Mutating a nanobody against a Culicidae palmitoyl-protein hydrolase

The target is a palmitoyl-protein hydrolase from Culicidae, possibly one domain of it: MRLIEKVFHPTGKTHVGTLIFFHGSGDTGNGLTEWIRFLLGRDMEFPHIRVVIPTAPVQPYAPMGGENSNVWFNRKRIEMDCPEIRTSLASIYDTVNEMLVREMAQGVPADKIIVGGFSMGGALALHTAYHLNRDLAGAFAISSFLNTGSIVYDSLDGVSQDERLPSLMMFHGERDTLVPPEWGQTTFDELAKLGVRGQFVPHRSAMHEIKKDQLLQVIKWANELIPEPKEPSPSPSPSPPPATTKKTAPAKRGKL

The starting binder is a nanobody, numbered sequentially along its chain: QVQLVESGGGLVQPGGSLRLSCAASGFPFSTFFMAWFRQAPGKEREGVSWLNPSGDRTTYVDSVKDRFTISRHNANNTVYLQMNMLKPEDTAIYYCAASFDAVAIRLVNDNNYWGQGTQVTVSS

Structure prediction before any mutation:
Amino acid sequence: MRLIEKVFHPTGKTHVGTLIFFHGSGDTGNGLTEWIRFLLGRDMEFPHIRVVIPTAPVQPYAPMGGENSNVWFNRKRIEMDCPEIRTSLASIYDTVNEMLVREMAQGVPADKIIVGGFSMGGALALHTAYHLNRDLAGAFAISSFLNTGSIVYDSLDGVSQDERLPSLMMFHGERDTLVPPEWGQTTFDELAKLGVRGQFVPHRSAMHEIKKDQLLQVIKWANELIPEPKEPSPSPSPSPPPATTKKTAPAKRGKL
Amino acid sequence: QVQLVESGGGLVQPGGSLRLSCAASGFPFSTFFMAWFRQAPGKEREGVSWLNPSGDRTTYVDSVKDRFTISRHNANNTVYLQMNMLKPEDTAIYYCAASFDAVAIRLVNDNNYWGQGTQVTVSS
């Protein structure tokens, strides 16, 4: 299935990497774009990284009493101990895999793709980077958690501690009462036990929300994972044959 | 800074109508879920009506269905509650609420932004 996408092309001449940013439950790609623009005062753009902000399909969402919403996957409740609905996850996995395939078909290798998101979108980013494709450059998640016994943990079980995994940044507001920061911390700690390297960055005053400084850290981190290429040196053209000169100075050793 | 300011409350006879307004500023209004809540004297704050960012999906508590209509004008950063067929039990302070999250807006919680409220009194 192809999702509606808000796309920001690289502002420079090269497409070195791609960053996919998943919105929270009930939002859209346009909504997240407006939120980012409000926080940064500009769109999230890079000279060399394509930014993709897709819109989730509309489907019934049990935490809203079964009402239709733009959500990546369904769940019975917003609780860590609530089991994941594996059939709902399987549906969105196919869609995300197709997105990754399309980006790689443009010449962007998996290790130059970053996925991330807010809330449910951040959870999807964790599923993408640690279940669907562990060759990705990195993942970020803002105000997100994984359920106890998540398929993500099963996928990471038995992976060697020396094996490279996508880099992780997790952010969480300390005042978040919808997704308590303990759930984010527990998620980070469990991923770290399974070999994921990264940082957990609390925000003292944030509630269940994105803050500007979190986005600035994502931008800085994305540039570290996917550096901007140096401009190529001007190629030397073959010199035309030297013009003859009337100089009569004594020849230096060598050619006439 | 996020601000929500309600207006349009007042005294009305049973069967009458009022239109509440909530002017919003300090956030990207078109990206927010919006709601009206109310609190009668001596009671807990309760949800009345909810609206998604685009304004095309609405929900109402059963006691106000077919009498109240929530709407939004994103160009004017304003949400409305049209209240018809008012009853004495509709007497309350009415609050505007906003949230980035579809589930959070359904709850009375600190993560929502709240207005100061406007009094509606339905009395003969």
């Amino acid at each position: 299935m192809r999702l509606i996408e808000k796309v920001f092309h690289p502002t420079g001449k090269t497409h070195v990497g791609t960053l996919i940013f998943f919105h929270g439950s009930g939002d859209t790609g346009n909504g997240l774009t407006e939120w980012i623009r409000f926080l940064l005062g500009r769109d999230m753009e890079f000279p060399h990284i394509r930014v993709v902000i897709p819109t989730a399909p509309v489907q019934p969402y049990a935490p809203m009493g079964g009402e239709n919403s733009n959500v990546w996957f369904n769940r019975k409740r917003i609780e860590m101990d609530c089991p994941e609905i594996r059939t709902s996850l399987a549906s969105i996995y196919d869609t995300v895999n197709e997105m990754l395939v399309r980006e790689m078909a443009q010449g962007v290798p998996a290790d130059k793709i970053i996925v991330g998101g807010f809330s449910m979108g951040g959870a999807l980013a964790l599923h993408t980077a640690y279940h669907l494709n562990r060759d990705l450059a990195g993942a970020f998640a803002i105000s997100s958690f994984l359920n106890t016994g998540s398929i993500v943990y099963d996928s990471l079980d038995g992976v060697s501690q020396d094996e490279r995994l996508p880099s992780l940044m997790m952010f969480h507001g300390e005042r978040d009462t919808l997704v308590p920061p303990e759930w984010g911390q527990t998620t980070f700690d469990e991923l770290a036990k399974l070999g994921v390297r990264g940082q957990f960055v609390p925000h003292r005053s944030a509630m269940h929300e994105i803050k500007k400084d979190q986005l600035l850290q994502v931008i800085k981190w994305a540039n570290e994972l996917i550096p901007e290429p140096k401009e190529p040196s001007p190629s030397p053209s073959p010199s035309p044959p030297p013009a003859t000169t009337k100089k009569t100075a004594p020849a230096k050793r060598g050619k006439l | 800074q996020v601000q929500l300011v309600e207006s349009g409350g007042g005294l009305v006879q049973p069967g009458g109508s009022l239109r509440l307004s909530c002017a919003a500023s300090g956030f990207p209004f078109s990206t927010f879920f919006m709601a009206w809540f109310r609190q009668a004297p001596g009671k807990e704050r309760e949800g009345v009506s909810w609206l998604n960012p685009s304004g095309d999906r609405t929900t109402y508590v059963d006691s106000v269905k077919d009498r109240f209509t929530i709407s939004r004008h994103n160009a004017n950063n304003t949400v409305y509650l049209q209240m018809n067929m008012l009853k004495p039990e509709d007497t309350a302070i009415y609050y505007c609420a906003a949230s980035f999250d579809a589930v959070a807006i359904r709850l009375v919680n600190d993560n929502n932004y709240w207005g100061q409220g406007t009094q509606v009194t339905v009395s003969s």

All structures and binding effects described here come from computation, not from measurement.

Step 1. What happens when the starting binder receives T58A in CDR2 together with L107R and N111P in CDR3?

Result: The combination is predicted to boost binding, and it becomes the current lead. Binder position 58 has no lasting contact with the target before or after. R107 reaches target L178, which L107 did not. N111 hydrogen-bonded to target T177 and the backbone of R175 and lay against M207, whereas P111 only grazes M207. Binder D110 now hydrogen-bonds to T177, and binder V103 meets target M64, while binder Y113 leaves M207. CDR3 seems to have found another way to hold this target loop, but no single mutation can be given the credit.

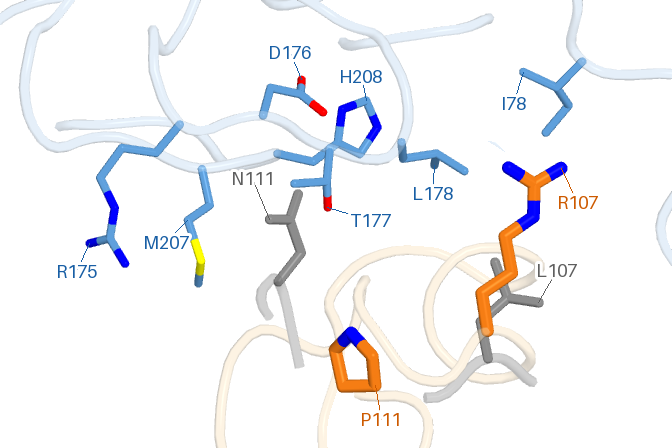
N111P and L107R near target T177, L178 and M207, with old side chains in gray, new ones in orange and target residues in blue. Here and below, any dashes link polar atoms that lie close in one sampled model; only those that persist from model to model count as bonds in the text.

Step 2. What does P111F, an aromatic ring in place of the CDR3 proline, do to the current lead?

Result: It is predicted to be strongly deleterious and is dropped. P111 lies just at the edge of target M207, but with F111 the binder cannot be placed reliably, so there are no new contacts to interpret. Proline restricts the backbone, and its value here may lie in shaping the loop.

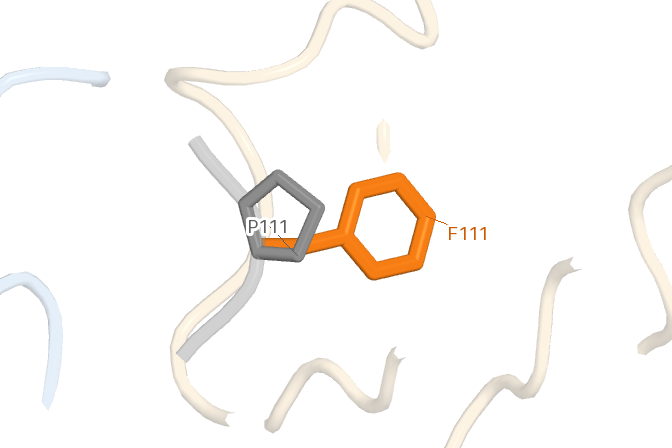
P111F, with no target residue near enough to be drawn.

Step 3. How does the current lead respond to P28L in CDR1?

Result: The modelled interaction gets much stronger, and the mutation is carried forward. P28 rested against F38 on a target helix. L28 keeps that contact and extends to target E34, while binder F27 also settles against F38. A longer hydrophobic side chain and a freer backbone probably let CDR1 cover this helix better. The gain comes even though binder T31, D101 and V103 lose their respective contacts with target G31, S25 and M64.

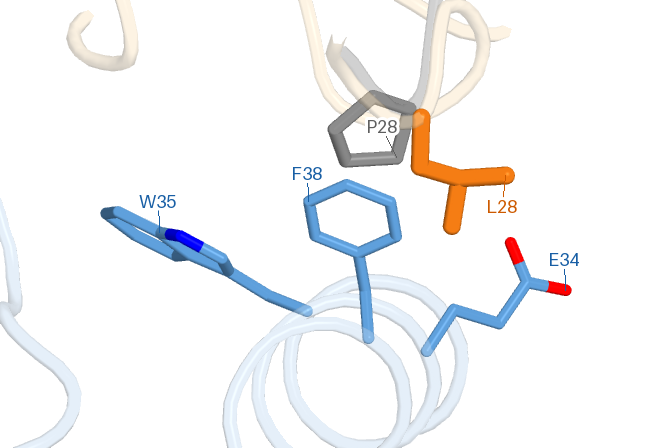
P28L beside target E34, W35 and F38.

Step 4. What is the effect of F100A, which removes an aromatic ring from CDR3?

Result: This variant is predicted to bind far more weakly, so F100 stays. The ring lay against target W35 and E209, and alanine reaches only W35. CDR1 is affected too, as binder F27 loses target F38 and binder T31 loses W35. New contacts, including binder F32 against W35 and a hydrogen bond from binder Y113 to E209, do not make up the difference.

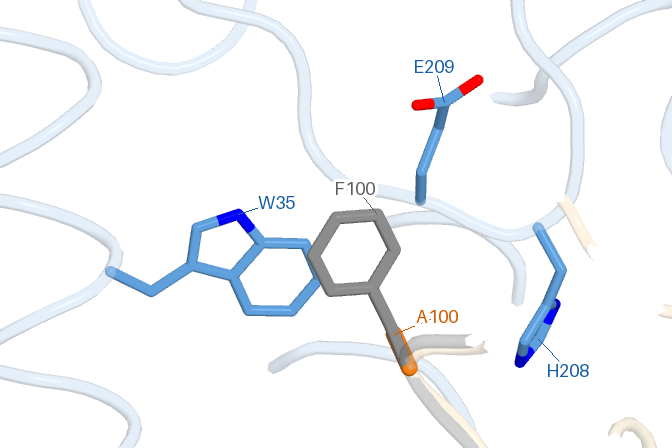
F100A with target W35, H208 and E209.

Step 5. And what about F100L, which puts a branched hydrophobic side chain at the same position?

Result: It is predicted to diminish binding sharply, and the current lead is unchanged. L100 touches target W35 and E209 just as phenylalanine does, yet the same CDR1 contacts disappear as with alanine. The two substitutions suggest that hydrophobicity is not enough here. The broad, flat ring probably fits against W35 in a way that also supports CDR1 on the helix.

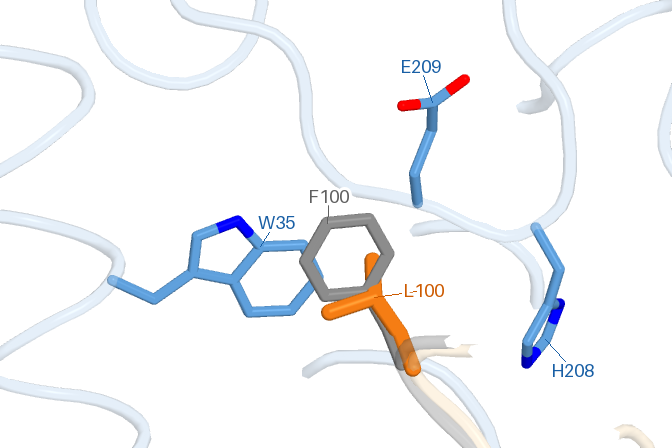
F100L with target W35, H208 and E209.

Step 6. What follows from T31V, which exchanges a hydroxyl for a methyl group in CDR1?

Result: The mutation is predicted to be beneficial and joins the current lead. T31 lay against target W35, and V31 touches both W35 and E34. Valine has nearly the shape of threonine, so the likely advantage is a fully nonpolar surface against the tryptophan ring and the carbon portion of the glutamate.

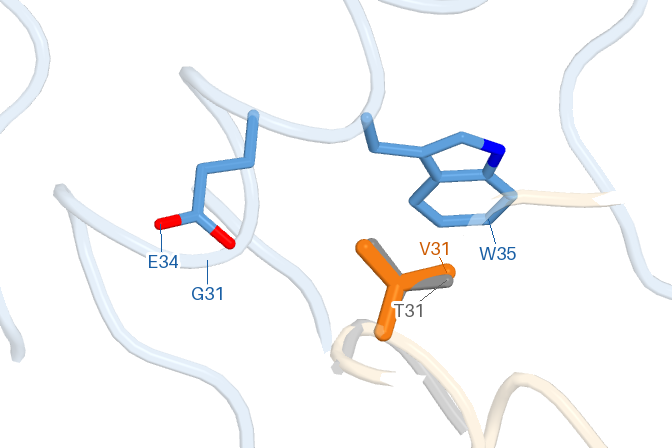
T31V next to target G31, E34 and W35.

Step 7. How do S54G in CDR2 and N109D and N112D in CDR3 act together?

Result: The modelled interaction gets much weaker, and the set is discarded. Binder position 54 stays clear of the target with either residue. N109 made a backbone hydrogen bond to target T177, which D109 hardly reaches. N112 hydrogen-bonded to the backbone of target H208, whereas D112 simply lies against M207. Aspartate lacks the hydrogen-bond donor of the asparagine side chain, and the added negative charge may be unwelcome near target D176 and E209. This step alone cannot apportion the loss.

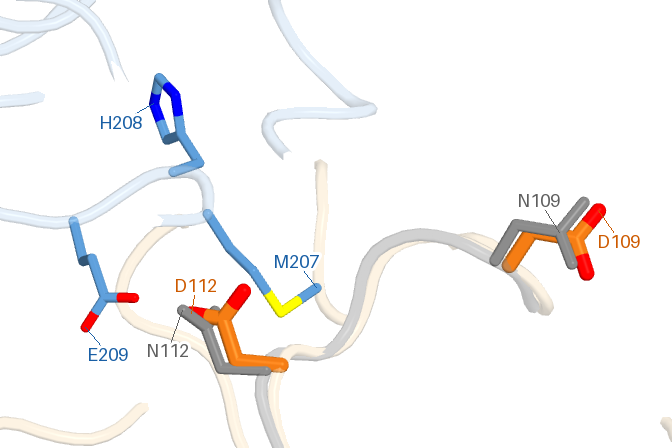
N112D and N109D, shown with target M207, H208 and E209.

Step 8. What does S54G do by itself?

Result: It is predicted to be neutral and is not retained. Neither serine nor glycine at this CDR2 position makes a persistent contact with the target. The loss in step 7 therefore probably comes from one or both aspartates.

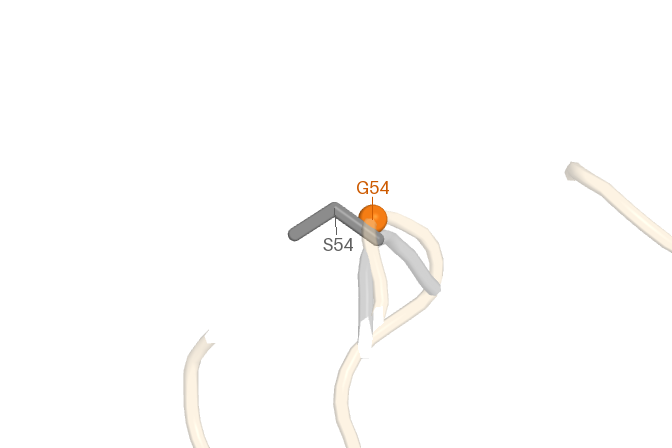
S54G, which has no target residue close enough to show.

Step 9. How does F33L, an aromatic-to-aliphatic swap in CDR1, affect the current lead?

Result: The variant is predicted to bind more weakly, so F33 is kept. Its ring sits against G26 in a target loop, while L33 only brushes S25 and G26. Glycine leaves the backbone exposed, and a flat ring probably covers that surface better than a shorter, branched side chain.

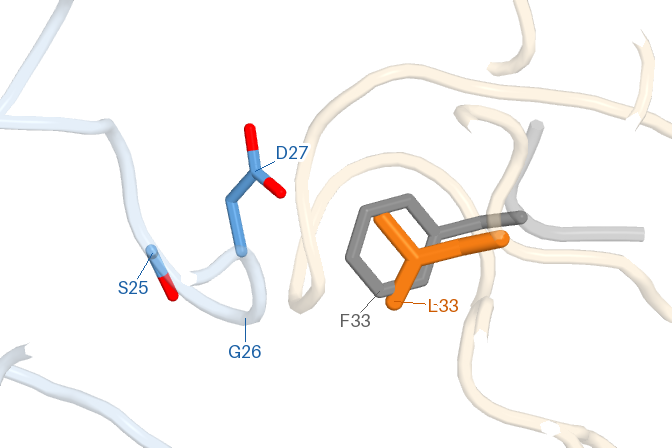
F33L by target S25, G26 and D27.

Step 10. What happens with D110I, which makes an acidic CDR3 position hydrophobic?

Result: A large drop in binding is predicted, and the mutation is set aside. D110 touches target T177 and L178 and hydrogen-bonds to T177. Isoleucine keeps the touching surfaces but cannot form that bond, and the backbone bond from binder N109 to T177 goes as well. Binder T59 gains a hydrogen bond to target E67, and binder N112 and Y113 meet M207, without compensating. The polar anchoring at T177 appears to matter more than extra hydrophobic surface.

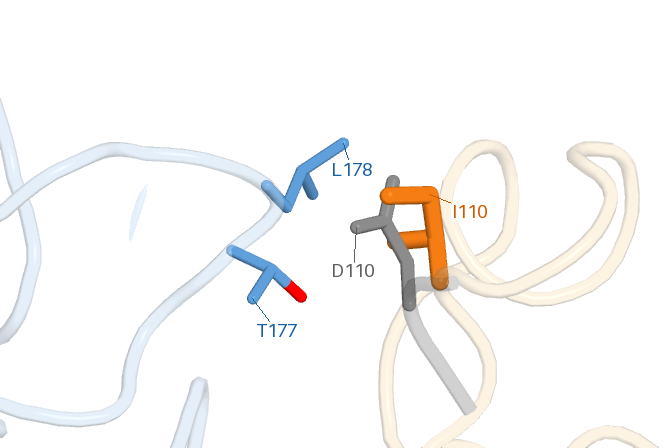
D110I against target T177 and L178.

Step 11. What comes of P111E, which places a flexible, acidic residue in CDR3?

Result: The change is predicted to be highly deleterious, and proline remains. Where P111 only skims target M207, E111 hydrogen-bonds to T177 and the L178 backbone and touches L178, M207 and H208. However, it brings its negative charge close to target D176. Binder A102 also loses target M64, binder R107 loses L178, and binder N109 loses its bond to T177. Repulsion may contribute, but since phenylalanine also fares badly here, a shared explanation is that proline holds CDR3 in a useful shape. A residue can gain contacts while the design as a whole suffers.

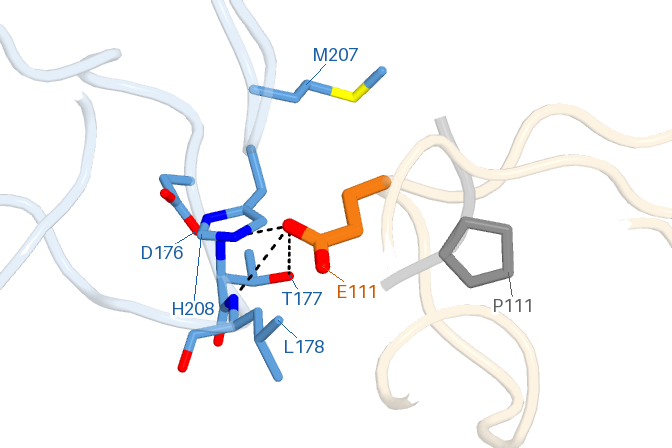
P111E among target D176, T177, L178, M207 and H208.

Step 12. How does the current lead fare with F27P in CDR1?

Result: The mutation is predicted to diminish binding and is not adopted. F27 spans target W35, F38 and L39, whereas proline reaches only F38. Binder L28 shifts from target E34 to W35, and binder R57 gains a hydrogen bond to the backbone of target N68. The small proline ring most likely leaves too much of the helix's hydrophobic face uncovered.

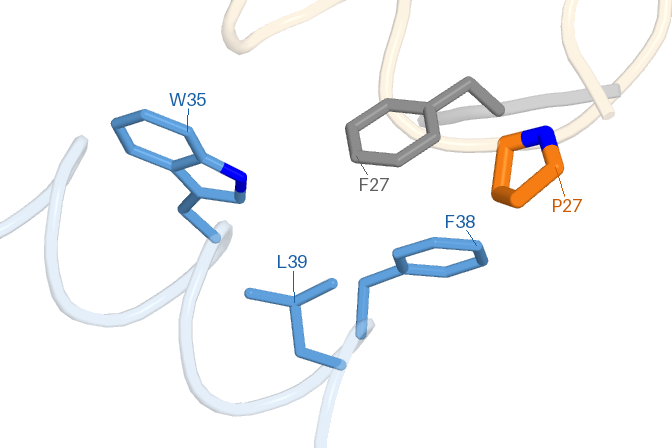
F27P facing target W35, F38 and L39.

Step 13. What is the outcome of D101L, which replaces a CDR3 carboxylate with a hydrophobic group?

Result: Predicted binding falls steeply, so D101 stays. The aspartate nestles against target L178 and H208, but the leucine variant yields no trustworthy binding arrangement. The contacts do not reveal why, although a compact, polar side chain may suit the space beside the histidine better.

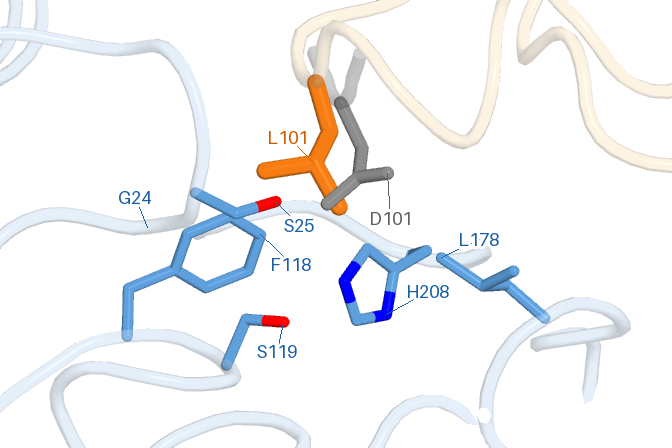
D101L with target S25, F118, S119, L178 and H208.

Step 14. What does S99G, which removes a side chain near the start of CDR3, do?

Result: This variant is predicted to bind more tightly and becomes the current lead. Neither S99 nor G99 has a stable contact with the target, so the effect appears indirect. Binder F100 now also reaches target F118, and binder V103 and R106 lie against target M64, although R106 gives up its salt bridge with target E67. Glycine permits backbone angles that serine disfavors, which may let the loop settle into these hydrophobic contacts.

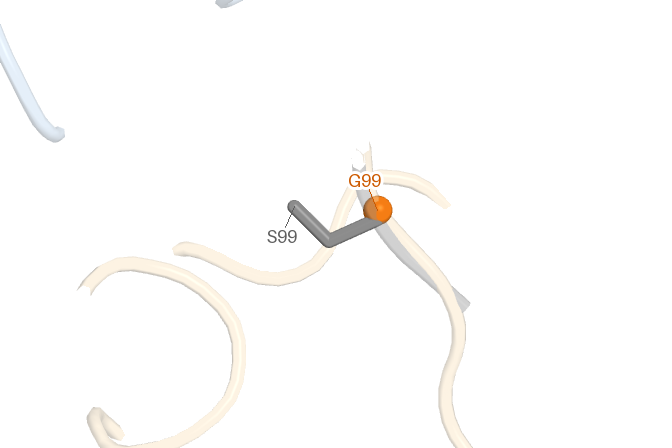
S99G, with no target residue within drawing range.

The best design overall carries P28L, T31V, T58A, S99G, L107R and N111P. It is predicted to bind much more tightly than the starting nanobody, and its interface is modelled with confidence: QVQLVESGGGLVQPGGSLRLSCAASGFLFSVFFMAWFRQAPGKEREGVSWLNPSGDRATYVDSVKDRFTISRHNANNTVYLQMNMLKPEDTAIYYCAAGFDAVAIRRVNDPNYWGQGTQVTVSS

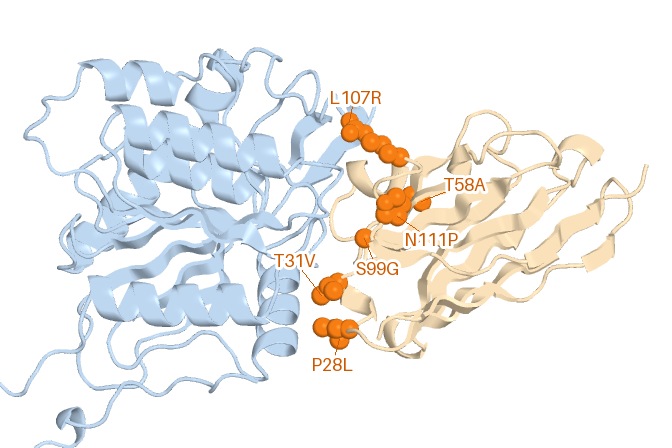
The whole final complex, with the target in pale blue, the binder in pale orange and side chains that differ from the start as orange spheres.

For this target, the predictions favor hydrophobic cover over the helix bearing E34, W35, F38 and L39, supplied by binder F27, L28 and V31. They also favor aromatic rings at binder position 100, against target W35, F118 and E209, and at position 33, against target G26 and D27. Binder A102, V103 and R106 gather around target M64, though their individual importance is untested.

Around target T177, L178 and H208, the predictions favor polar side chains: binder D101, D110 with its hydrogen bond to T177, and asparagines at 109 and 112. Glycine at 99 and proline at 111 are preferred, probably for the loop shape they allow. The changes to avoid are shrinking the rings at 27, 33 or 100, making 101 or 110 hydrophobic, replacing P111 with a bulky or acidic residue, and making 109 and 112 acidic together.